# Editing a nanobody against the ribonuclease VapC

The target was VapC from Pseudomonadota, a ribonuclease of the family that supplies the toxin in many bacterial toxin-antitoxin systems. The modelled site spanned several helices and their adjoining loops, with a leucine-rich patch bordered by charged residues.

Target sequence: MIAVDTNVLVRLLVGDDLTQRERAAALFAQAEAIFIAKTVLLESAWVLQSAYAFPRTDVADALGKLAGLPNVVVEDAERVAQALGHAQRGVDVADALHVASSSEAETFYTFDQRLIRQAGAQGLVIAEPPHQSG

Starting nanobody: QVQLQESGGGLVQPGGSLRLSCSASGSLSSINAMGWYRQALGKQRELVANILTKGITSYIDSVKGRFTISRDNAKNMVYLQMNSLKPEDTAVYFCNAERLGGFVLGDGGGYWGQGTQVTVSS

A model of the two together, with the target as the first chain:
């Protein structure tokens, strides 16, 4: 089993360096198993959205398909699969990963109103921090 | 629902130049990159040059310094300027538009033109 970092994933998906894309593709085609850490998925989403300006839904779709490749093994696979499923339906990848990784908590606090409206995780309340009153 | 139309192919002597054009229409919002592929007789289609929506370009080694890919976003046009042409550049050239990860993932999420013939002969 091998592992890859964000740079390898970005070259594979984007193709802004065709030589490195071919090398990354060969690696994915030849390896029996490729491990991808949750932190690499998170960084990849950020790079694709911030540095390359891809729409969130395109990034979610690409990462979901990548994680679904038959020889790809993701860290915390069950929670990551749930997160990428939500991301493919419109939740930001980073938010989906944060929520999915917060199963120890009763409440997940955020100021992001879209995320609060999209909340559907069982057993986890997603809410805005309370206003302070006197 | 992307439609691509190539033009500009033809017959040229070694050392000559051609400029290929690709007109894109339809739903372009999900397109990551446009590029040129070529297929010589009896060979597999190969990527030649790629240009991302943000303008980053990339080339295969055999055409670096001779070919230049460019884009006019206002007209939805992509161009391939081919200089110092060699007989080994003879191929049908295809314009391609791909979604993010379309090169390696799944059903290949790409759109293709019909191709334009480039022939370099002495």
């Amino acid at each position: 089993m091998i592992a890859v970092d964000t740079n390898v994933l970005v070259r594979l998906l984007v193709g802004d360096d065709l030589t490195q894309r071919e090398r990354a593709a060969a690696l994915f085609a030849q390896a029996e198993a490729i491990f991808i850490a949750k932190t690499v998925l998170l960084e990849s989403a950020w790079v694709l959205q911030s540095a390359y300006a891809f729409p969130r839904t395109d990034v979610a779709d690409a990462l979901g398909k990548l994680a679904g490749l038959p020889n790809v093994v993701v860290e915390d696979a069950e929670r990551v699969a749930q997160a990428l499923g939500h991301a493919q339906r419109g939740v930001d990848v980073a938010d989906a990963l944060h929520v999915a990784s917060s199963s120890e908590a009763e409440t997940f606090y955020t100021f992001d109103q879209r995320l609060i409206r999209q909340a559907g995780a069982q057993g986890l309340v997603i809410a805005e921090p309370p206003h302070q009153s006197g | 629902q992307v439609q691509l139309q190539e033009s500009g192919g033809g017959l040229v002597q070694p050392g000559g130049s051609l400029r290929l054009s690709c007109s894109a229409s339809g739903s372009l919002s999900s397109i990551n990159a446009m590029g040129w592929y070529r297929q010589a007789l009896g060979k597999q289609r190969e990527l030649v040059a790629n240009i991302l929506t943000k303008g980053i370009t990339s080339y295969i080694d055999s055409v670096k310094g001779r070919f230049t890919i460019s884009r006019d976003n206002a007209k939805n046009m992509v161009y391939l300027q081919m200089n110092s042409l060699k007989p080994e550049d003879t191929a049908v050239y295809f314009c391609n538009a791909e979604r993010l990860g379309g090169f390696v993932l799944g059903d290949g999420g790409g759109y293709w033109g019909q191709g334009t013939q480039v022939t370099v002969s002495s």

All structures and binding effects described here came from computer prediction, and none was measured in a laboratory. Numbering runs sequentially along each chain and follows no antibody scheme. Each variant was compared with the parent sequence, meaning the best design up to that point.

## Glu98 to Lys and Leu105 to Thr

Both edits fell in the nanobody's CDR3. Glu98 formed a salt bridge with target Arg21, while Leu105 rested against target Leu13, Ala62, Lys65 and Leu66. The pair was predicted to diminish binding sharply, and the parent sequence was kept.

The variant could not be placed reliably on the target. Lysine would set a positive charge beside an arginine, and threonine would cover less of a greasy patch, so either edit could have been responsible.

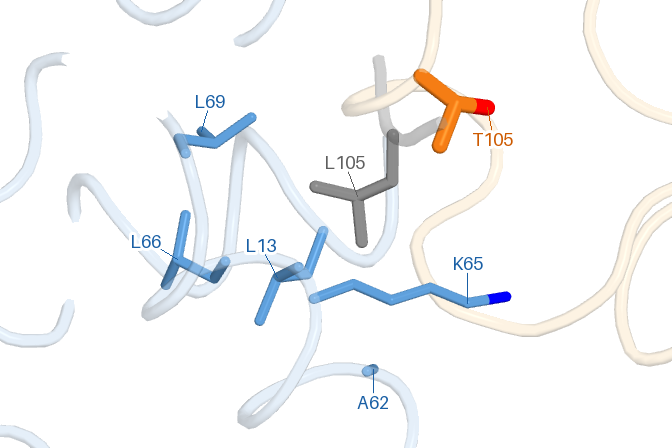
Leu105 to Thr is shown beside target Leu13, Ala62, Lys65 and Leu66, with the old side chain gray, the new one orange and the target's residues blue. Here and below, any dashes link polar atoms that lie close in one sampled model; the text goes by what most predictions agree on, which may be fewer bonds.

## Ser29 to Thr, Leu52 to Asp and Ser58 to Ile

Ser29 in CDR1 only grazed target Asp58. In CDR2, Leu52 lay against target Val14 and Asp16, and Ser58 touched target Leu18 and hydrogen-bonded to its backbone. Predicted binding diminished with these three edits, which were discarded.

Again, no dependable binding geometry emerged. An aspartate next to target Val14 and Asp16 would trade nonpolar contact for charge repulsion, but that edit was not tested alone.

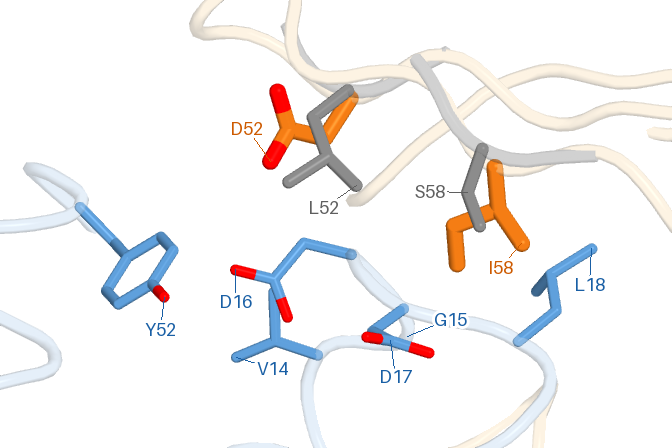
Ser58 to Ile and Leu52 to Asp appear near target Val14, Asp16 and Leu18, with the variant overlaid on the parent's pose.

## Lys54 to Gly

Lys54 in CDR2 hydrogen-bonded to the backbone of target Ala51 and leaned on target Tyr52. Removing its side chain left predicted binding essentially unchanged, so the parent sequence stood.

Glycine made no lasting contact with the target. The lysine's interactions therefore seemed to be worth little, as is common where water competes for hydrogen bonds.

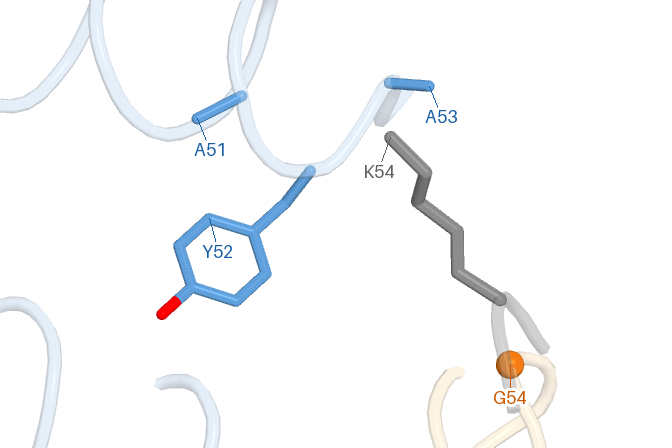
Lys54 to Gly is shown next to target Ala51 and Tyr52.

## Lys54 to Asn, Phe103 to His and Leu105 to Phe

This variant changed Lys54, beside target Ala51 and Tyr52, along with two CDR3 residues. Phe103 lay against target Arg21, and Leu105 covered target Leu13, Ala62, Lys65 and Leu66. The combination was predicted to boost binding and became the parent sequence.

Asn54 touched target Tyr52 and hydrogen-bonded to its backbone. His103 contacted target Leu13 and Arg21, with hydrogen bonds to Arg21 and the Leu12 backbone. Phe105 kept the leucine's partners. Elsewhere, the nanobody's Ser58 moved its hydrogen bond from target Leu18 to Gly15, and Leu100 lost contact with target Val14. Histidine's polar ring and phenylalanine's broader surface were both plausible gains, though this variant could not separate the three edits.

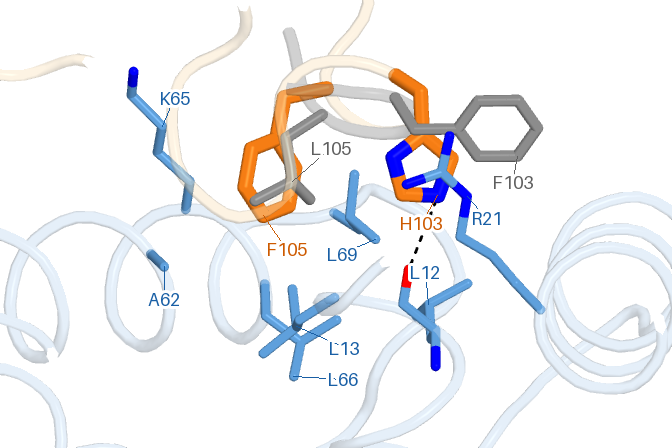
Leu105 to Phe and Phe103 to His are drawn with target Leu12, Leu13, Arg21, Ala62, Lys65 and Leu66.

## Ser58 to Ala

The nanobody's Ser58 now hydrogen-bonded to the backbone of target Gly15 and touched target Asp16 and Leu18. Alanine was predicted to boost binding, and the edit was adopted.

Ala58 kept both neighbors without the hydrogen bond, while Asn32 in CDR1 gained a bond to target Asp58. The serine hydroxyl was evidently dispensable, although the contacts did not clearly explain the improvement.

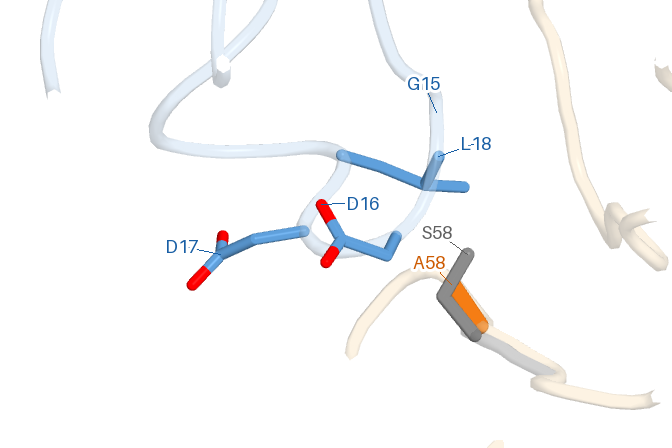
Ser58 to Ala is shown against target Gly15, Asp16 and Leu18.

## Leu100 to Pro

Leu100 in CDR3 sat among target Leu13, Phe54, Val59 and Ala62. Proline there was predicted to diminish binding severely and was not retained.

Of those partners, Pro100 reached only Phe54. The nanobody's Leu52 gained contact with target Asp16, but Asn32 lost its bond to target Asp58 and Ile56 left target Tyr52. Proline probably underfilled this hydrophobic pocket, and its constrained backbone may also have reshaped the loop.

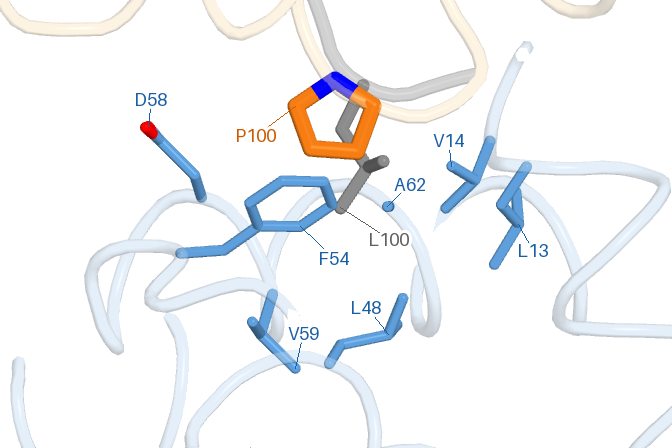
Leu100 to Pro is drawn among target Leu13, Phe54, Val59 and Ala62.

## Asn54 to Ile, Ala58 to Ser and His103 to Phe

By this point, Asn54 only brushed target Ala51 and Tyr52. Ala58 touched target Asp16 and Leu18, and His103 hydrogen-bonded to target Leu12 and Arg21 while contacting Leu13. Together, the edits greatly diminished predicted binding, leaving the parent sequence in place.

Ile54 met target Tyr52, and Ser58 touched target Leu18 and bonded to the Asp16 backbone. Phe103 kept only a contact with target Arg21, and the nanobody's Asn32 again lost its hydrogen bond. Restoring serine undid an earlier gain, and losing histidine's bonds probably added to the cost.

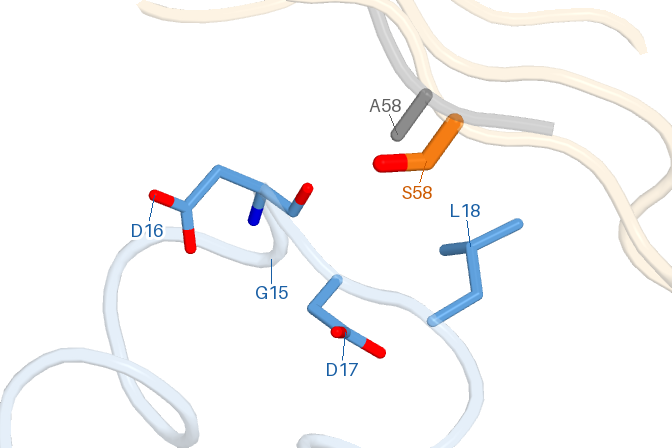
Ala58 to Ser appears beside target Gly15, Asp16 and Leu18.

## His103 to Phe

Here the only edit was to His103, which touched target Leu13 and hydrogen-bonded to Arg21 and the Leu12 backbone. Phenylalanine was predicted to diminish binding, so histidine stayed.

Phe103 still lay against target Arg21 but lost the Leu13 contact and both bonds. An imidazole can donate and accept hydrogen bonds, which a phenyl ring cannot, and this likely explained the preference. The loss was smaller than in the preceding variant, suggesting that at least one of the other edits there had also hurt.

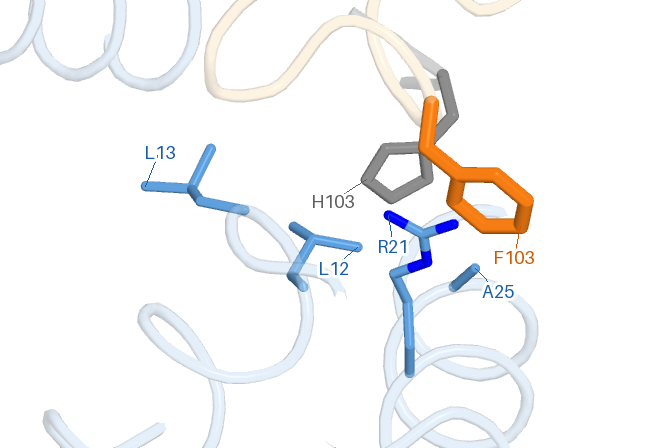
His103 to Phe is shown with target Leu12, Leu13 and Arg21.

## Asn32 to Ser

Asn32 in CDR1 rested on target Phe54 and hydrogen-bonded to target Asp58. Shortening it to serine boosted predicted binding, giving a new parent sequence.

Ser32 kept the Phe54 contact without the hydrogen bond, and the nanobody's Leu52 picked up target Asp16. The smaller side chain may have let the loops settle more comfortably. The result also argued against that bond having driven the earlier gain from Ala58.

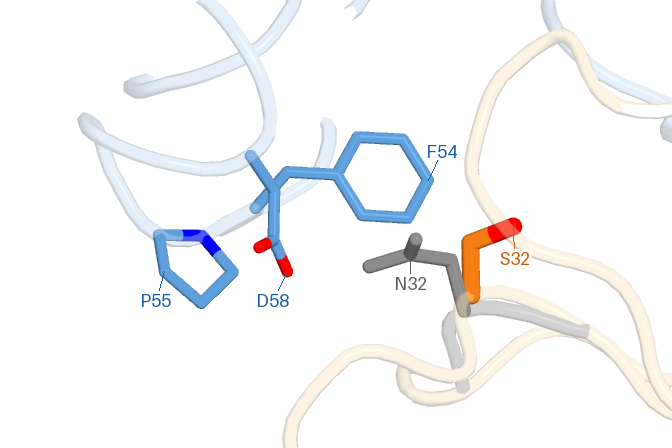
Asn32 to Ser is drawn near target Phe54 and Asp58.

## Tyr59 to Phe and Gly110 to Gln

Tyr59 in CDR2 made only a glancing contact with target Leu18, and Gly110 in CDR3 had no persistent partner on the target. The two edits were predicted to boost binding, and both entered the parent sequence.

Phe59 remained marginal, Gln110 found no stable contact, and the nanobody's Leu52 lost target Asp16. These contacts did not explain the gain. An effect on the nanobody's own conformation was possible, but neither edit could be credited individually.

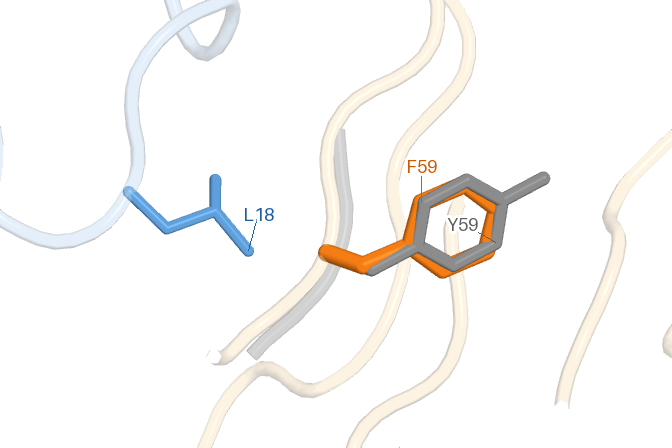
Tyr59 to Phe is shown beside target Leu18.

## Leu52 to Trp and Phe105 to Met

Leu52 in CDR2 touched target Val14, Gly15 and Tyr52, while Phe105 in CDR3 covered target Leu13, Ala62, Lys65 and Leu66. A steep drop in binding was predicted for this variant, and it was set aside.

Trp52 contacted target Val14, Gly15, Asp16 and Phe54, whereas Met105 kept only Lys65 and Leu66. The nanobody's Asn54 and Ile56 gained contacts with target Tyr52, but Asn50 lost its bond to the target Gly15 backbone and Leu100 lost target Leu13. Tryptophan's bulk may have shifted the interface, methionine may have covered its patch too sparsely, or both.

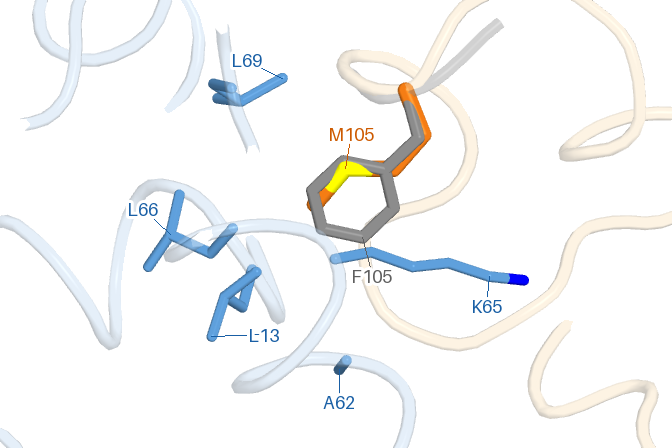
Phe105 to Met is drawn with target Leu13, Ala62, Lys65 and Leu66.

## Leu100 to Phe

Leu100 still occupied the pocket formed by target Leu13, Phe54, Val59 and Ala62. Enlarging it to phenylalanine was predicted to diminish binding markedly, and leucine was retained.

Phe100 kept those partners and also reached target Val14, Leu48 and Asp58. However, the nanobody's Leu52 lost target Val14 and Tyr52. The ring may have crowded the pocket and displaced CDR2. Taken with the proline result, this suggested a pocket that was selective for size and shape.

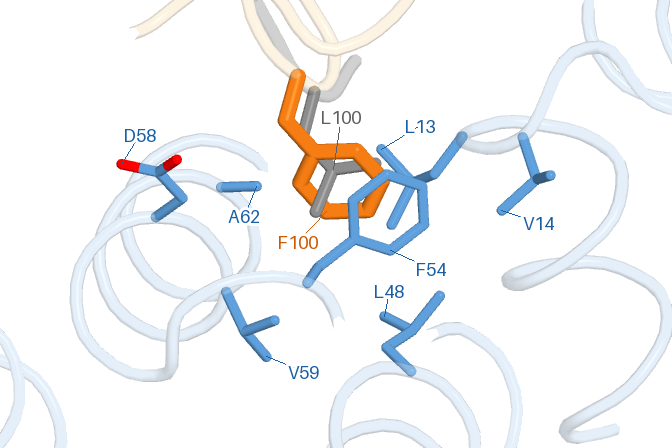
Leu100 to Phe is shown among target Leu13, Val14, Leu48, Phe54, Val59 and Ala62.

## Ile56 to Tyr

Ile56 in CDR2 lay against target Asp16. Tyrosine made no appreciable difference to predicted binding and was not adopted.

Tyr56 contacted target Tyr52 instead, apparently exchanging one modest interaction for another of similar value.

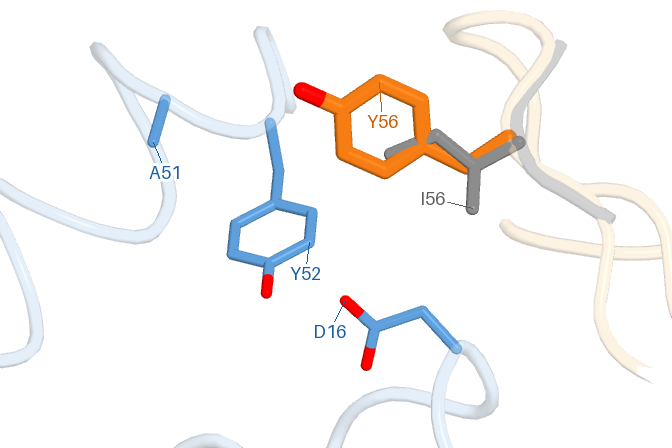
Ile56 to Tyr appears with target Asp16 and Tyr52.

## Ser30 to Ala

Ser30 in CDR1 just skimmed target Asp58. Predicted binding held steady with alanine, and the parent sequence was unchanged.

Ala30 made the same faint contact, so the hydroxyl probably contributed little at this edge of the site.

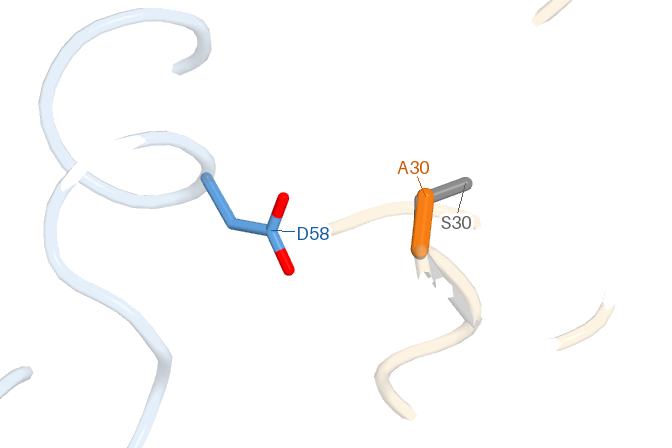
Ser30 to Ala is shown near target Asp58.

## Ala58 to Asp

Ala58 in CDR2 touched target Asp16 and Leu18. With aspartate, binding was predicted to stay about level, so alanine remained.

The new side chain kept both contacts and hydrogen-bonded to the target Leu18 backbone, but it also brought negative charge close to target Asp17. Those effects may have cancelled. Its parity with alanine suggested that this position did not strictly require a nonpolar residue.

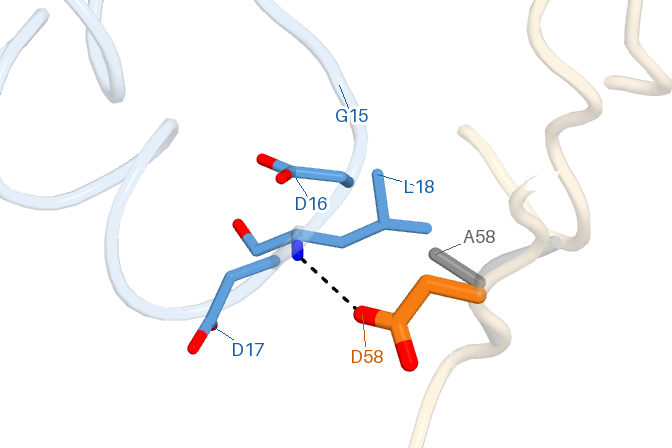
Ala58 to Asp is drawn beside target Asp16, Asp17 and Leu18.

## The resulting design

The best design carried Asn32 to Ser, Lys54 to Asn, Ser58 to Ala, Tyr59 to Phe, Phe103 to His, Leu105 to Phe and Gly110 to Gln. It was predicted to bind far better than the starting nanobody, and its interface was modelled with confidence.

Final nanobody: QVQLQESGGGLVQPGGSLRLSCSASGSLSSISAMGWYRQALGKQRELVANILTNGITAFIDSVKGRFTISRDNAKNMVYLQMNSLKPEDTAVYFCNAERLGGHVFGDGGQYWGQGTQVTVSS

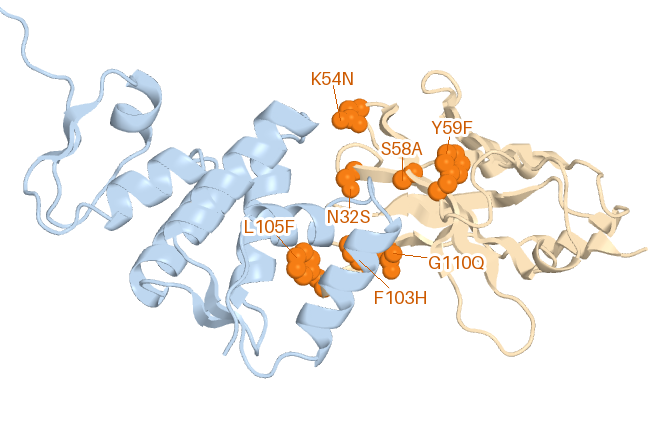
The whole final complex is shown with the target pale blue, the nanobody pale orange and the side chains that differ from the start as orange spheres.

## What this target wants from a binder

The predictions favored an interface built around CDR3. Its clearest preferences were leucine at 100, in the pocket of target Leu13, Phe54, Val59 and Ala62, and histidine at 103, bonding to target Arg21 and the Leu12 backbone. Phe105 covered the adjacent hydrophobic patch, Val104 met target Leu12, and Glu98 and Arg99 paired with target Arg21 and Asp61, respectively. None of these four was tested alone.

Around that core, the predictions favored small residues: serine at 32 beside target Phe54, and alanine at 58 beside target Leu18, where aspartate did about as well. The nanobody's Leu52 and Asn50 held the target's Val14 and Gly15 loop, while framework Tyr37 and Leu47 met target Arg21 and Leu18. Positions 30, 54 and 56 tolerated the single edits tried, and Phe59 and Gln110 helped as a pair for unclear reasons.

The edits most clearly disfavored were proline or phenylalanine at 100 and phenylalanine at 103. Lysine at 98, aspartate or tryptophan at 52, and threonine or methionine at 105 also warranted caution, though they appeared only in combinations. Overall, the predictions favored side chains matched to the local shape and polarity, and extra contacts alone were a poor guide.